# Mutating a nanobody against a bacterial DUF4258 protein

The target was a bacterial protein containing DUF4258, a domain of unknown function.

Target sequence: MYMNKFIWTNHALKRLKDRKIAESFANNTLESPDERFENTDGTIKLKKKLENQTATAIIKNNDKEESVVLSFWLDPPNPGTRDFKDKQRYKEMKKSSLLRKFWLTFLNQIGL

Starting nanobody: EVQLVESGGGLVQAGGSLRLSCVASGITIDDDIMAWYRQPPGNERDWVATIVGDLIDYADSVKGRFTVSRDNAKNTLYLQMNSLEPEDTATYYCWDIERDIWGQGTLVTVSS

Computed backbone of the complex, before any changes:
């Protein structure tokens, strides 16, 4: 079994920083993924189930058979990140939509 | 609701141009790895292009004719399609690879 060396793009390193993920943690996670899916564009999705999160990486092998990391994230996302704020905003939008739909249905039932 | 909505498809003569839009709602897609795929009638989805940060990779069949761009202010991914051929006839989908969310697709029909 070969332990592939992972090469991090500037984009992927930026995404780690934005997501408050340590590079050492991400590298350790990538050494033993639970799932591997290949896309037709040549990208590979790696997943690992952790205690409270699922880690996902997008990689692509270059011509030298080196694994280049394009992105890495956690779900659920870490607090204080854009991903976390997006998930919270989605929850609030869905909650607001359900309350609005309930109100409109209620008005229709009583003839208003 | 978190969703991607493609638009801009339609009927066009060979040699013509169309610009597709993929508008995201409920999430912010800037910096996400995004892709365009297409499904010709009766066939499997084929990869068209992938954007990673500022870098864009295209399928050989569309290179030089198609251009991907992103407008973060509008939370929108674009596909500019020039020099269209009948073989480009397909339903076009955008995909946020990092969130695993697909749009519903927009049909492009290229007549000879």
């Amino acid at each position: 079994m070969y332990m592939n060396k992972f090469i991090w793009t500037n984009h992927a390193l930026k995404r780690l920083k934005d997501r408050k993920i340590a590079e050492s943690f991400a590298n350790n996670t990538l050494e033993s993924p639970d799932e591997r899916f290949e896309n037709t564009d040549g990208t590979i999705k790696l997943k690992k189930k952790l205690e409270n999160q699922t880690a996902t990486a997008i990689i692509k092998n270059n011509d030298k058979e080196e694994s280049v990391v394009l992105s890495f994230w956690l779900d659920p996302p870490n607090p204080g990140t854009r991903d976390f704020k997006d998930k919270q905003r989605y929850k609030e939008m869905k909650k607001s939509s359900l309350l609005r739909k309930f109100w409109l249905t209620f008005l229709n039932q009583i003839g208003l | 609701e978190v969703q991607l909505v493609e638009s801009g498809g339609g009927l066009v003569q060979a040699g013509g141009s169309l610009r597709l839009s993929c508008v995201a709602s409920g999430i912010t897609i800037d910096d996400d790895i995004m892709a365009w795929y297409r499904q010709p009638p009766g066939n499997e989805r084929d990869w068209v292009a992938t954007i990673v940060g500022d870098l864009i990779d295209y399928a050989d069949s569309v290179k030089g004719r198609f251009t991907v761009s992103r407008d973060n202010a509008k939370n929108t991914l674009y596909l500019q399609m020039n020099s269209l051929e009948p073989e480009d006839t397909a339903t076009y989908y955008c995909w946020d690879i990092e969130r695993d969310i697909w749009g519903q697709g927009t049909l492009v029909t290229v007549s000879s």

The target's site combined a helical stretch carrying His11, Lys14, Arg15 and Arg19, a patch of strands around Ile58, Leu70 and Trp73, and a helical region from Arg82 onward. The nanobody met it with its three binding loops (CDR1 to CDR3) and some framework residues. Numbering is sequential along each chain.

Every structure and binding outcome here came from computation, not experiment. Each candidate was built on the baseline, the best design up to that point, and compared with it.

## Candidate 1: Thr28Ile and Ile97Phe

In CDR1, Thr28 lay against the target's Arg82 and made a backbone hydrogen bond with its Asp86. In CDR3, Ile97 touched target Ile58. The double mutant's predicted binding was diminished. No reliable pose emerged, and neither mutation could be blamed individually.

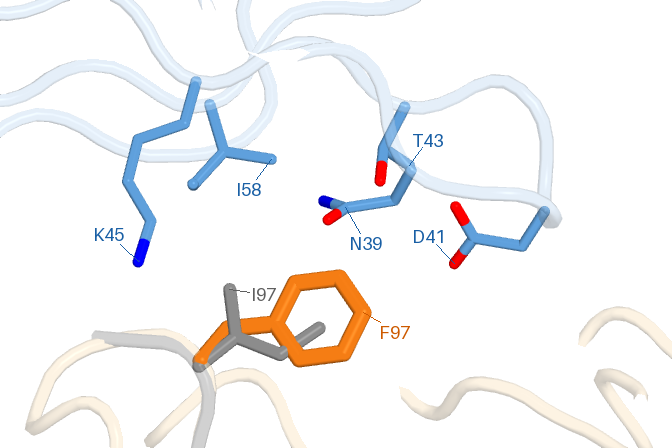
Ile97Phe near target Asn39, Asp41, Thr43, Lys45 and Ile58, with the old side chain gray, the new one orange and target residues blue. Each close-up shows one of several predicted models, with close polar atoms joined by dashes; the text counts only contacts that most of the models share.

## Candidate 2: Asp30Arg

Asp30 in CDR1 had a salt bridge and a backbone hydrogen bond with target Arg82. Under Asp30Arg, predicted affinity moved upward, making this the new baseline. The backbone bond survived, but two positive charges now sat together. The binder's Asp31 picked up a salt bridge to Arg82, which may have compensated, though the contacts did not fully explain the gain.

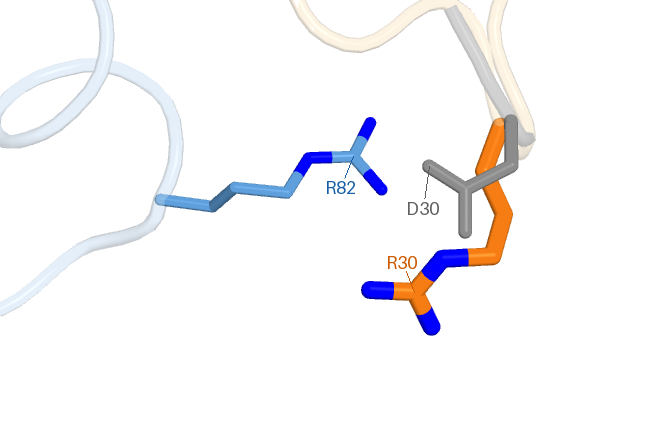
Asp30Arg beside target Arg82.

## Candidate 3: Glu98Asp

Glu98 in CDR3 formed salt bridges with the target's Arg15 and Arg19, hydrogen-bonded to Ser71 and rested on Trp73. Think of Glu98Asp as a large downgrade to predicted binding. The complex could not be modelled with confidence. Aspartate keeps the charge but is one carbon shorter, so reach probably mattered.

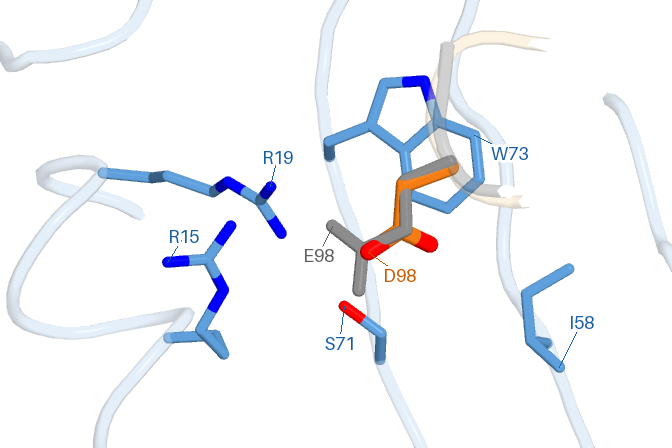
Glu98Asp laid onto the earlier design's pose, with target Arg15, Arg19, Ile58, Ser71 and Trp73.

## Candidate 4: Asp31Gly and Glu98Asp

Asp31 in CDR1 paired with target Lys14, Arg15 and Arg82, and made a backbone hydrogen bond with His11. Glu98 bridged target Arg15 and Arg19. This variant was predicted to be strongly affinity-lowering. Its pose was uncertain, as with Glu98Asp alone, so it revealed little about the glycine.

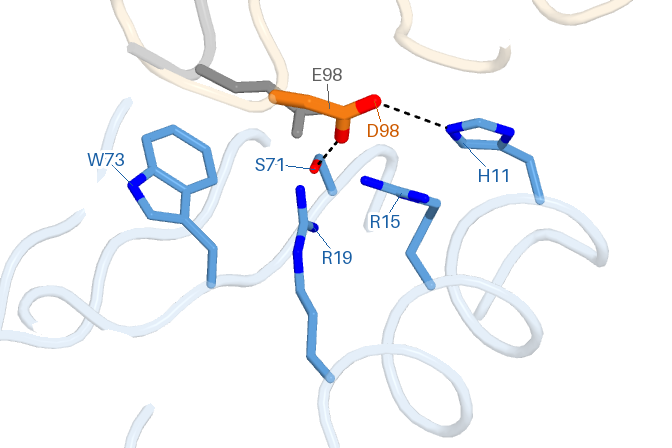
Glu98Asp with target His11, Arg15, Arg19, Ser71 and Trp73.

## Candidate 5: Glu98Trp

This mutation put a bulky aromatic ring where Glu98 had met the target's arginines and Trp73. Modelled binding was greatly diminished, and no dependable pose was found. Together with the aspartate result, this suggested that the position needed both negative charge and the right length.

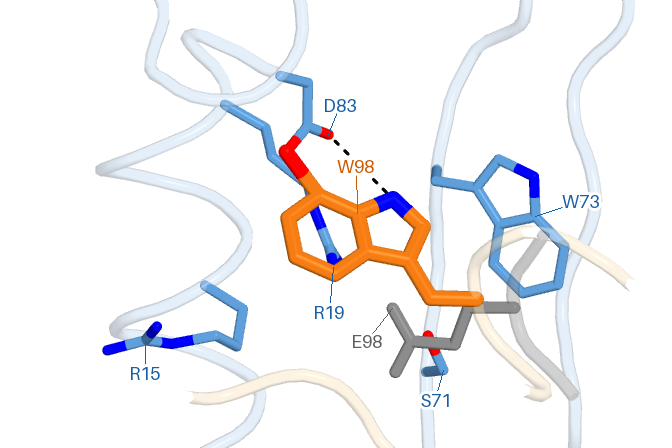
Glu98Trp with target Arg15, Arg19, Ser71, Trp73 and Asp83.

## Candidate 6: Asp31Glu

Asp31 sat among the target's Lys14, Arg15 and Arg82, with the like-charged Asp18 nearby. Under Asp31Glu, predicted affinity moved downward. Glutamate kept the bridges to Lys14 and Arg15, but both it and the binder's Asp32 lacked the one to Arg82. The longer chain may have disturbed how the loop sat.

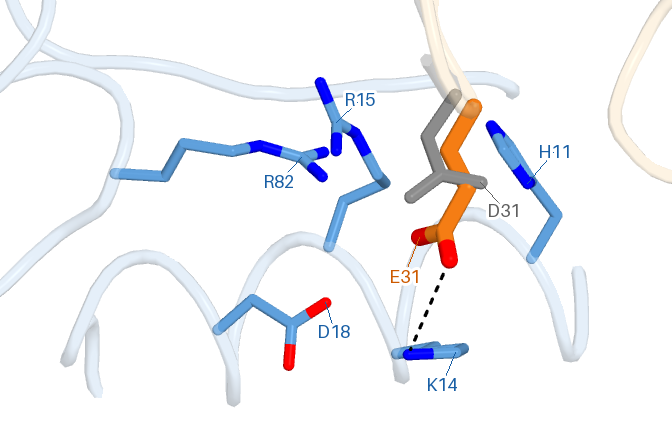
Asp31Glu with target His11, Lys14, Arg15, Asp18 and Arg82.

## Candidate 7: Thr28Ala and Asp57Asn

Thr28 touched target Arg82 and hydrogen-bonded to Asp86, while Asp57 in CDR2 formed a salt bridge with target Lys60. The pair amounted to a downgrade in computed binding. Ala28 made no lasting contact, Asn57 only grazed Lys60, and the binder's Asp32 lost its bridge to Arg82. Either mutation could have been responsible.

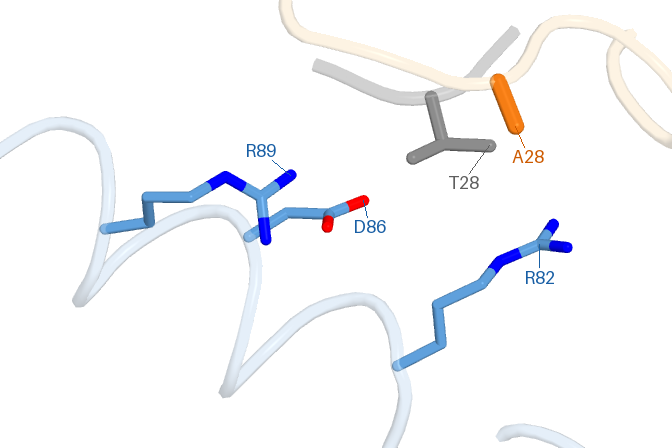
Thr28Ala near target Arg82, Asp86 and Arg89.

## Candidate 8: Asp32Asn and Ile97Arg

Asp32 in CDR1 bridged the target's Arg15 and Arg82. Ile97 touched target Ile58 and made a backbone hydrogen bond with Lys45. This variant was predicted to be strongly affinity-enhancing and became the baseline.

Asn32 held both arginines through hydrogen bonds. Arg97 kept the Ile58 contact, lay along target Asn39, formed a salt bridge with Asp41 and hydrogen-bonded to Thr43. The binder's Tyr37 also gained a hydrogen bond to Asn39. These additions apparently outweighed lost salt bridges, including Asp31's to target Arg82 and Arg99's to target Asp86, though the credit could not be divided between the mutations.

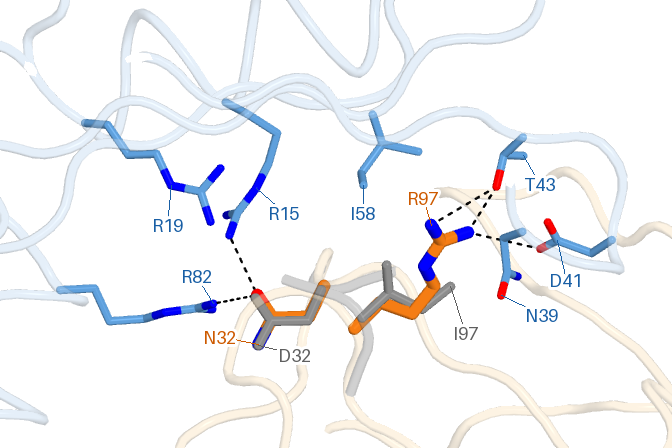
Ile97Arg and Asp32Asn with target Arg15, Arg19, Asn39, Asp41, Thr43, Ile58 and Arg82.

## Candidate 9: Arg97Ile and Arg99His

Arg97 reached target Asn39, Asp41 and Thr43. Arg99, also in CDR3, paired with target Asp83 while sitting near Arg19 and Arg82. In this mutant, predicted binding was diminished. Ile97 retained only Ile58, and His99 found no steady partner. Both positions had given up a salt bridge, a plausible cost.

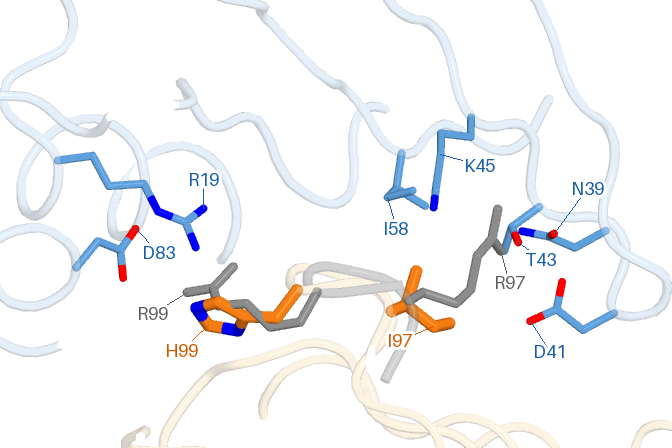
Arg97Ile and Arg99His with target Arg19, Asn39, Asp41, Thr43, Lys45, Ile58 and Asp83.

## Candidate 10: Asp31Asn and Arg99Ala

In this baseline, Asp31 paired with target Lys14 and Arg99 with target Asp83. With both neutralized, expected affinity moved sharply downward. Asn31 still met His11 and Arg15 but lost Lys14, and Ala99 fell out of contact. Removing these charges also removed nearby repulsions, which seemingly did not make up for the lost pairings.

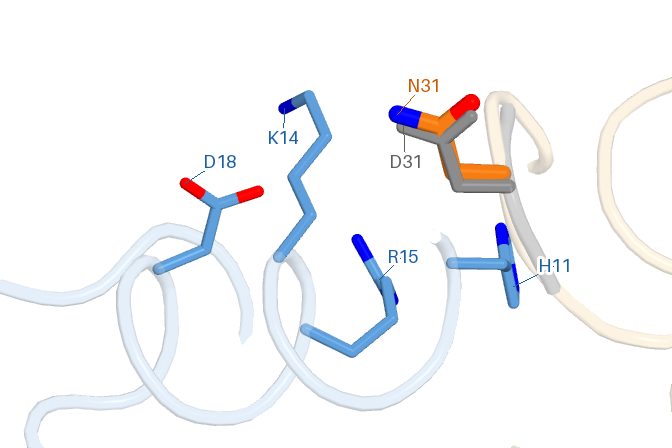
Asp31Asn with target His11, Lys14, Arg15 and Asp18.

## Candidate 11: Arg99His

Here Arg99, the partner of target Asp83, was changed alone. Think of Arg99His as a downgrade to predicted binding. The shorter, mostly neutral histidine made no stable contact. The Asp83 bridge therefore seemed worth the cost of sitting near the target's arginines.

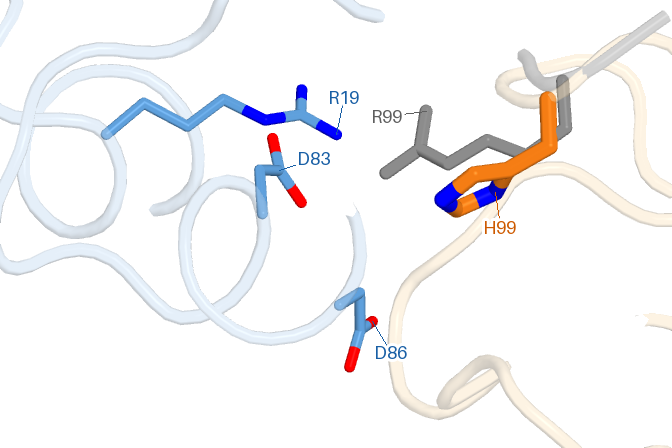
Arg99His near target Arg19, Asp83 and Asp86.

## Candidate 12: Asp31Gln

Asp31 nestled against target His11 and Arg15 while pairing with Lys14. Variant Asp31Gln was predicted to be strongly affinity-lowering. Glutamine hydrogen-bonded to Arg15 but gave up the Lys14 bridge. The binder's Thr28, Arg30 and Asn32 all lost contacts with target Arg82, suggesting that the disturbance spread along CDR1.

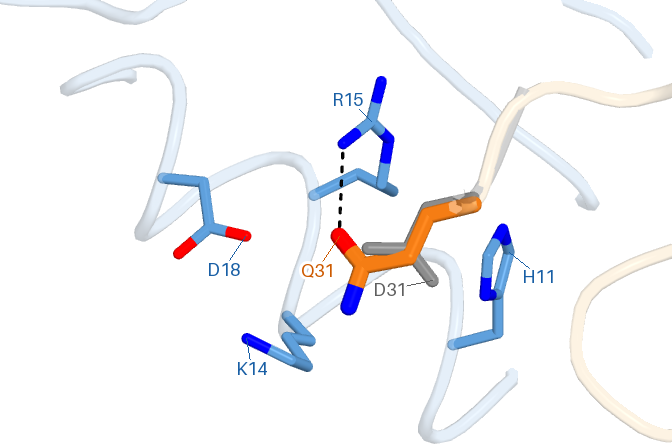
Asp31Gln with target His11, Lys14, Arg15 and Asp18.

## Candidate 13: Glu98Asp and Arg99His

These CDR3 neighbors normally paired with opposite charges on the target, Glu98 with Arg15 and Arg19, and Arg99 with Asp83. The mutant's computed binding was greatly diminished. No convincing pose formed, consistent with the earlier Glu98Asp results.

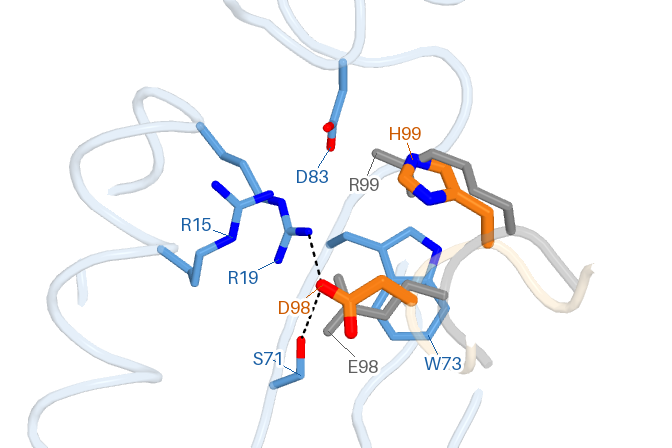
Glu98Asp and Arg99His with target Arg15, Arg19, Ser71, Trp73 and Asp83.

## Candidate 14: Arg97Val

Arg97 stretched from target Ile58 to Asp41 and Thr43. Under Arg97Val, predicted affinity moved downward. Valine only brushed target Lys45, Ile58 and Trp73, and the binder's Tyr37 lost its bond to Asn39. A short, nonpolar chain could not replace arginine's polar contacts, the likely reason for the drop.

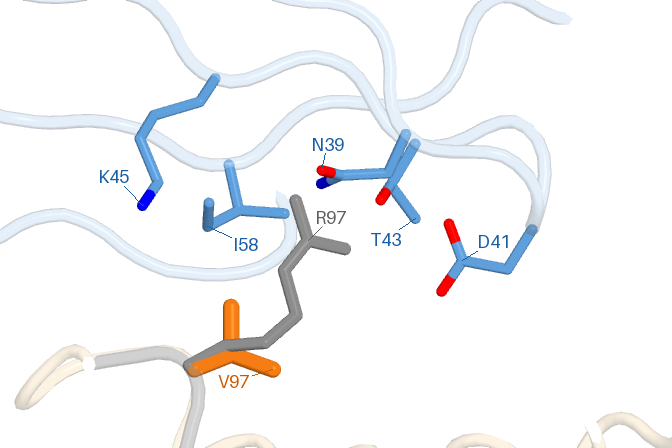
Arg97Val with target Asn39, Asp41, Thr43, Lys45 and Ile58.

## Candidate 15: Arg97His

This time a polar ring replaced the arginine that paired with target Asp41. It was a large downgrade to modelled binding. His97 touched target Ile58 and hydrogen-bonded to Asn39 and Thr43, but the Asp41 bridge and Tyr37's bond to Asn39 were gone. Hydrogen bonds seemed a poor substitute for charge, although the contacts did not explain why histidine fared worse than valine.

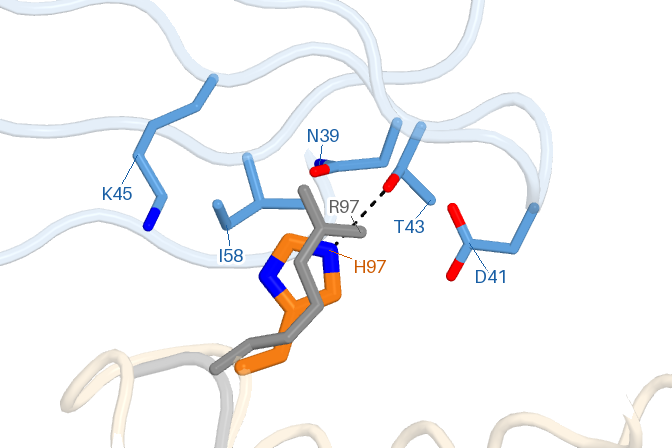
Arg97His with target Asn39, Asp41, Thr43, Lys45 and Ile58.

## Candidate 16: Gly26Val

Gly26, at the start of CDR1, only skimmed target Asp86 and Arg89. Variant Gly26Val was predicted to be affinity-enhancing and became the baseline. Valine settled against target Arg89, Tyr90 and Met93 and made a backbone hydrogen bond with Arg89. In the binder's framework, Gln3 took over the Tyr90 contact from Val2, and Glu1 reached Met93. Covering this partly nonpolar helix surface probably drove the gain.

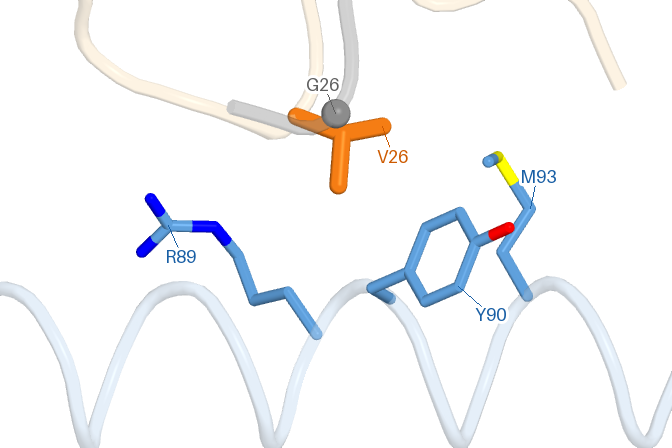
Gly26Val with target Arg89, Tyr90 and Met93.

## Candidate 17: Asp31Trp

Asp31 still paired with target Lys14 and touched His11 and Arg15. In mutant Asp31Trp, predicted binding was diminished. Tryptophan lay against Lys14 and Arg15 without a salt bridge, and the binder's Thr28, Arg30 and Asn32 lost hydrogen bonds to target Arg82. As with glutamate and glutamine, a larger residue appeared to unsettle the loop.

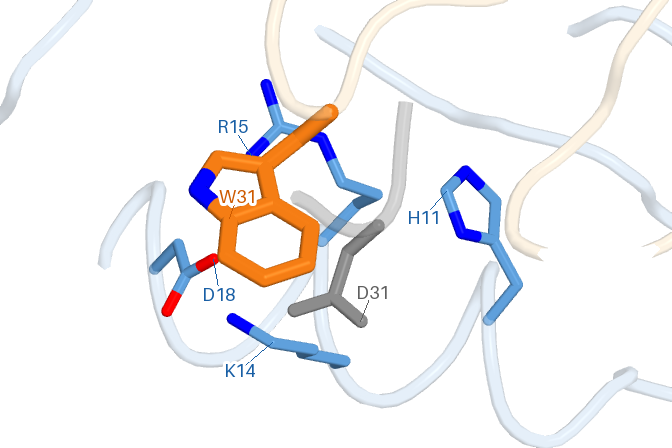
Asp31Trp with target His11, Lys14, Arg15 and Asp18.

## What this target wants

The best design was candidate 16, carrying Gly26Val, Asp30Arg, Asp32Asn and Ile97Arg. Its interface was modelled with confidence, and its predicted binding was far better than the starting nanobody's.

Final sequence: EVQLVESGGGLVQAGGSLRLSCVASVITIRDNIMAWYRQPPGNERDWVATIVGDLIDYADSVKGRFTVSRDNAKNTLYLQMNSLEPEDTATYYCWDRERDIWGQGTLVTVSS

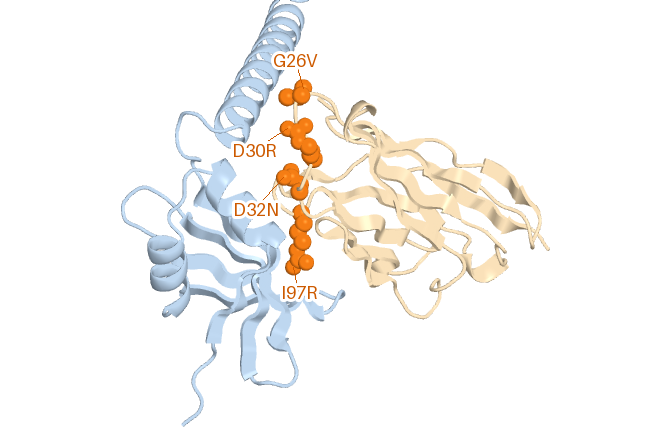
The final complex, with the target pale blue, the binder pale orange and side chains that differ from the start as orange spheres.

In CDR3, the predictions favored long charged side chains: Arg97 for target Asp41, Glu98 for target Arg15 and Arg19, and Arg99 for target Asp83.

In CDR1, they favored a short acid at 31 facing target Lys14, and a compact hydrophobic valine at 26 against target Tyr90 and Met93. Arginine beat aspartate at 30 for unclear reasons, while Asn32 and Thr28 were never tested in isolation. The binder's Ile33 and Val52 covered the target's nonpolar patch around Leu70, and Tyr37, Trp47 and Thr50 met target Asn39 to Asp41, but none was varied.

The predictions argued against shortening or neutralizing Glu98, enlarging Asp31, removing the charge at 97 or 99, and loosening CDR1's hold on target Arg82.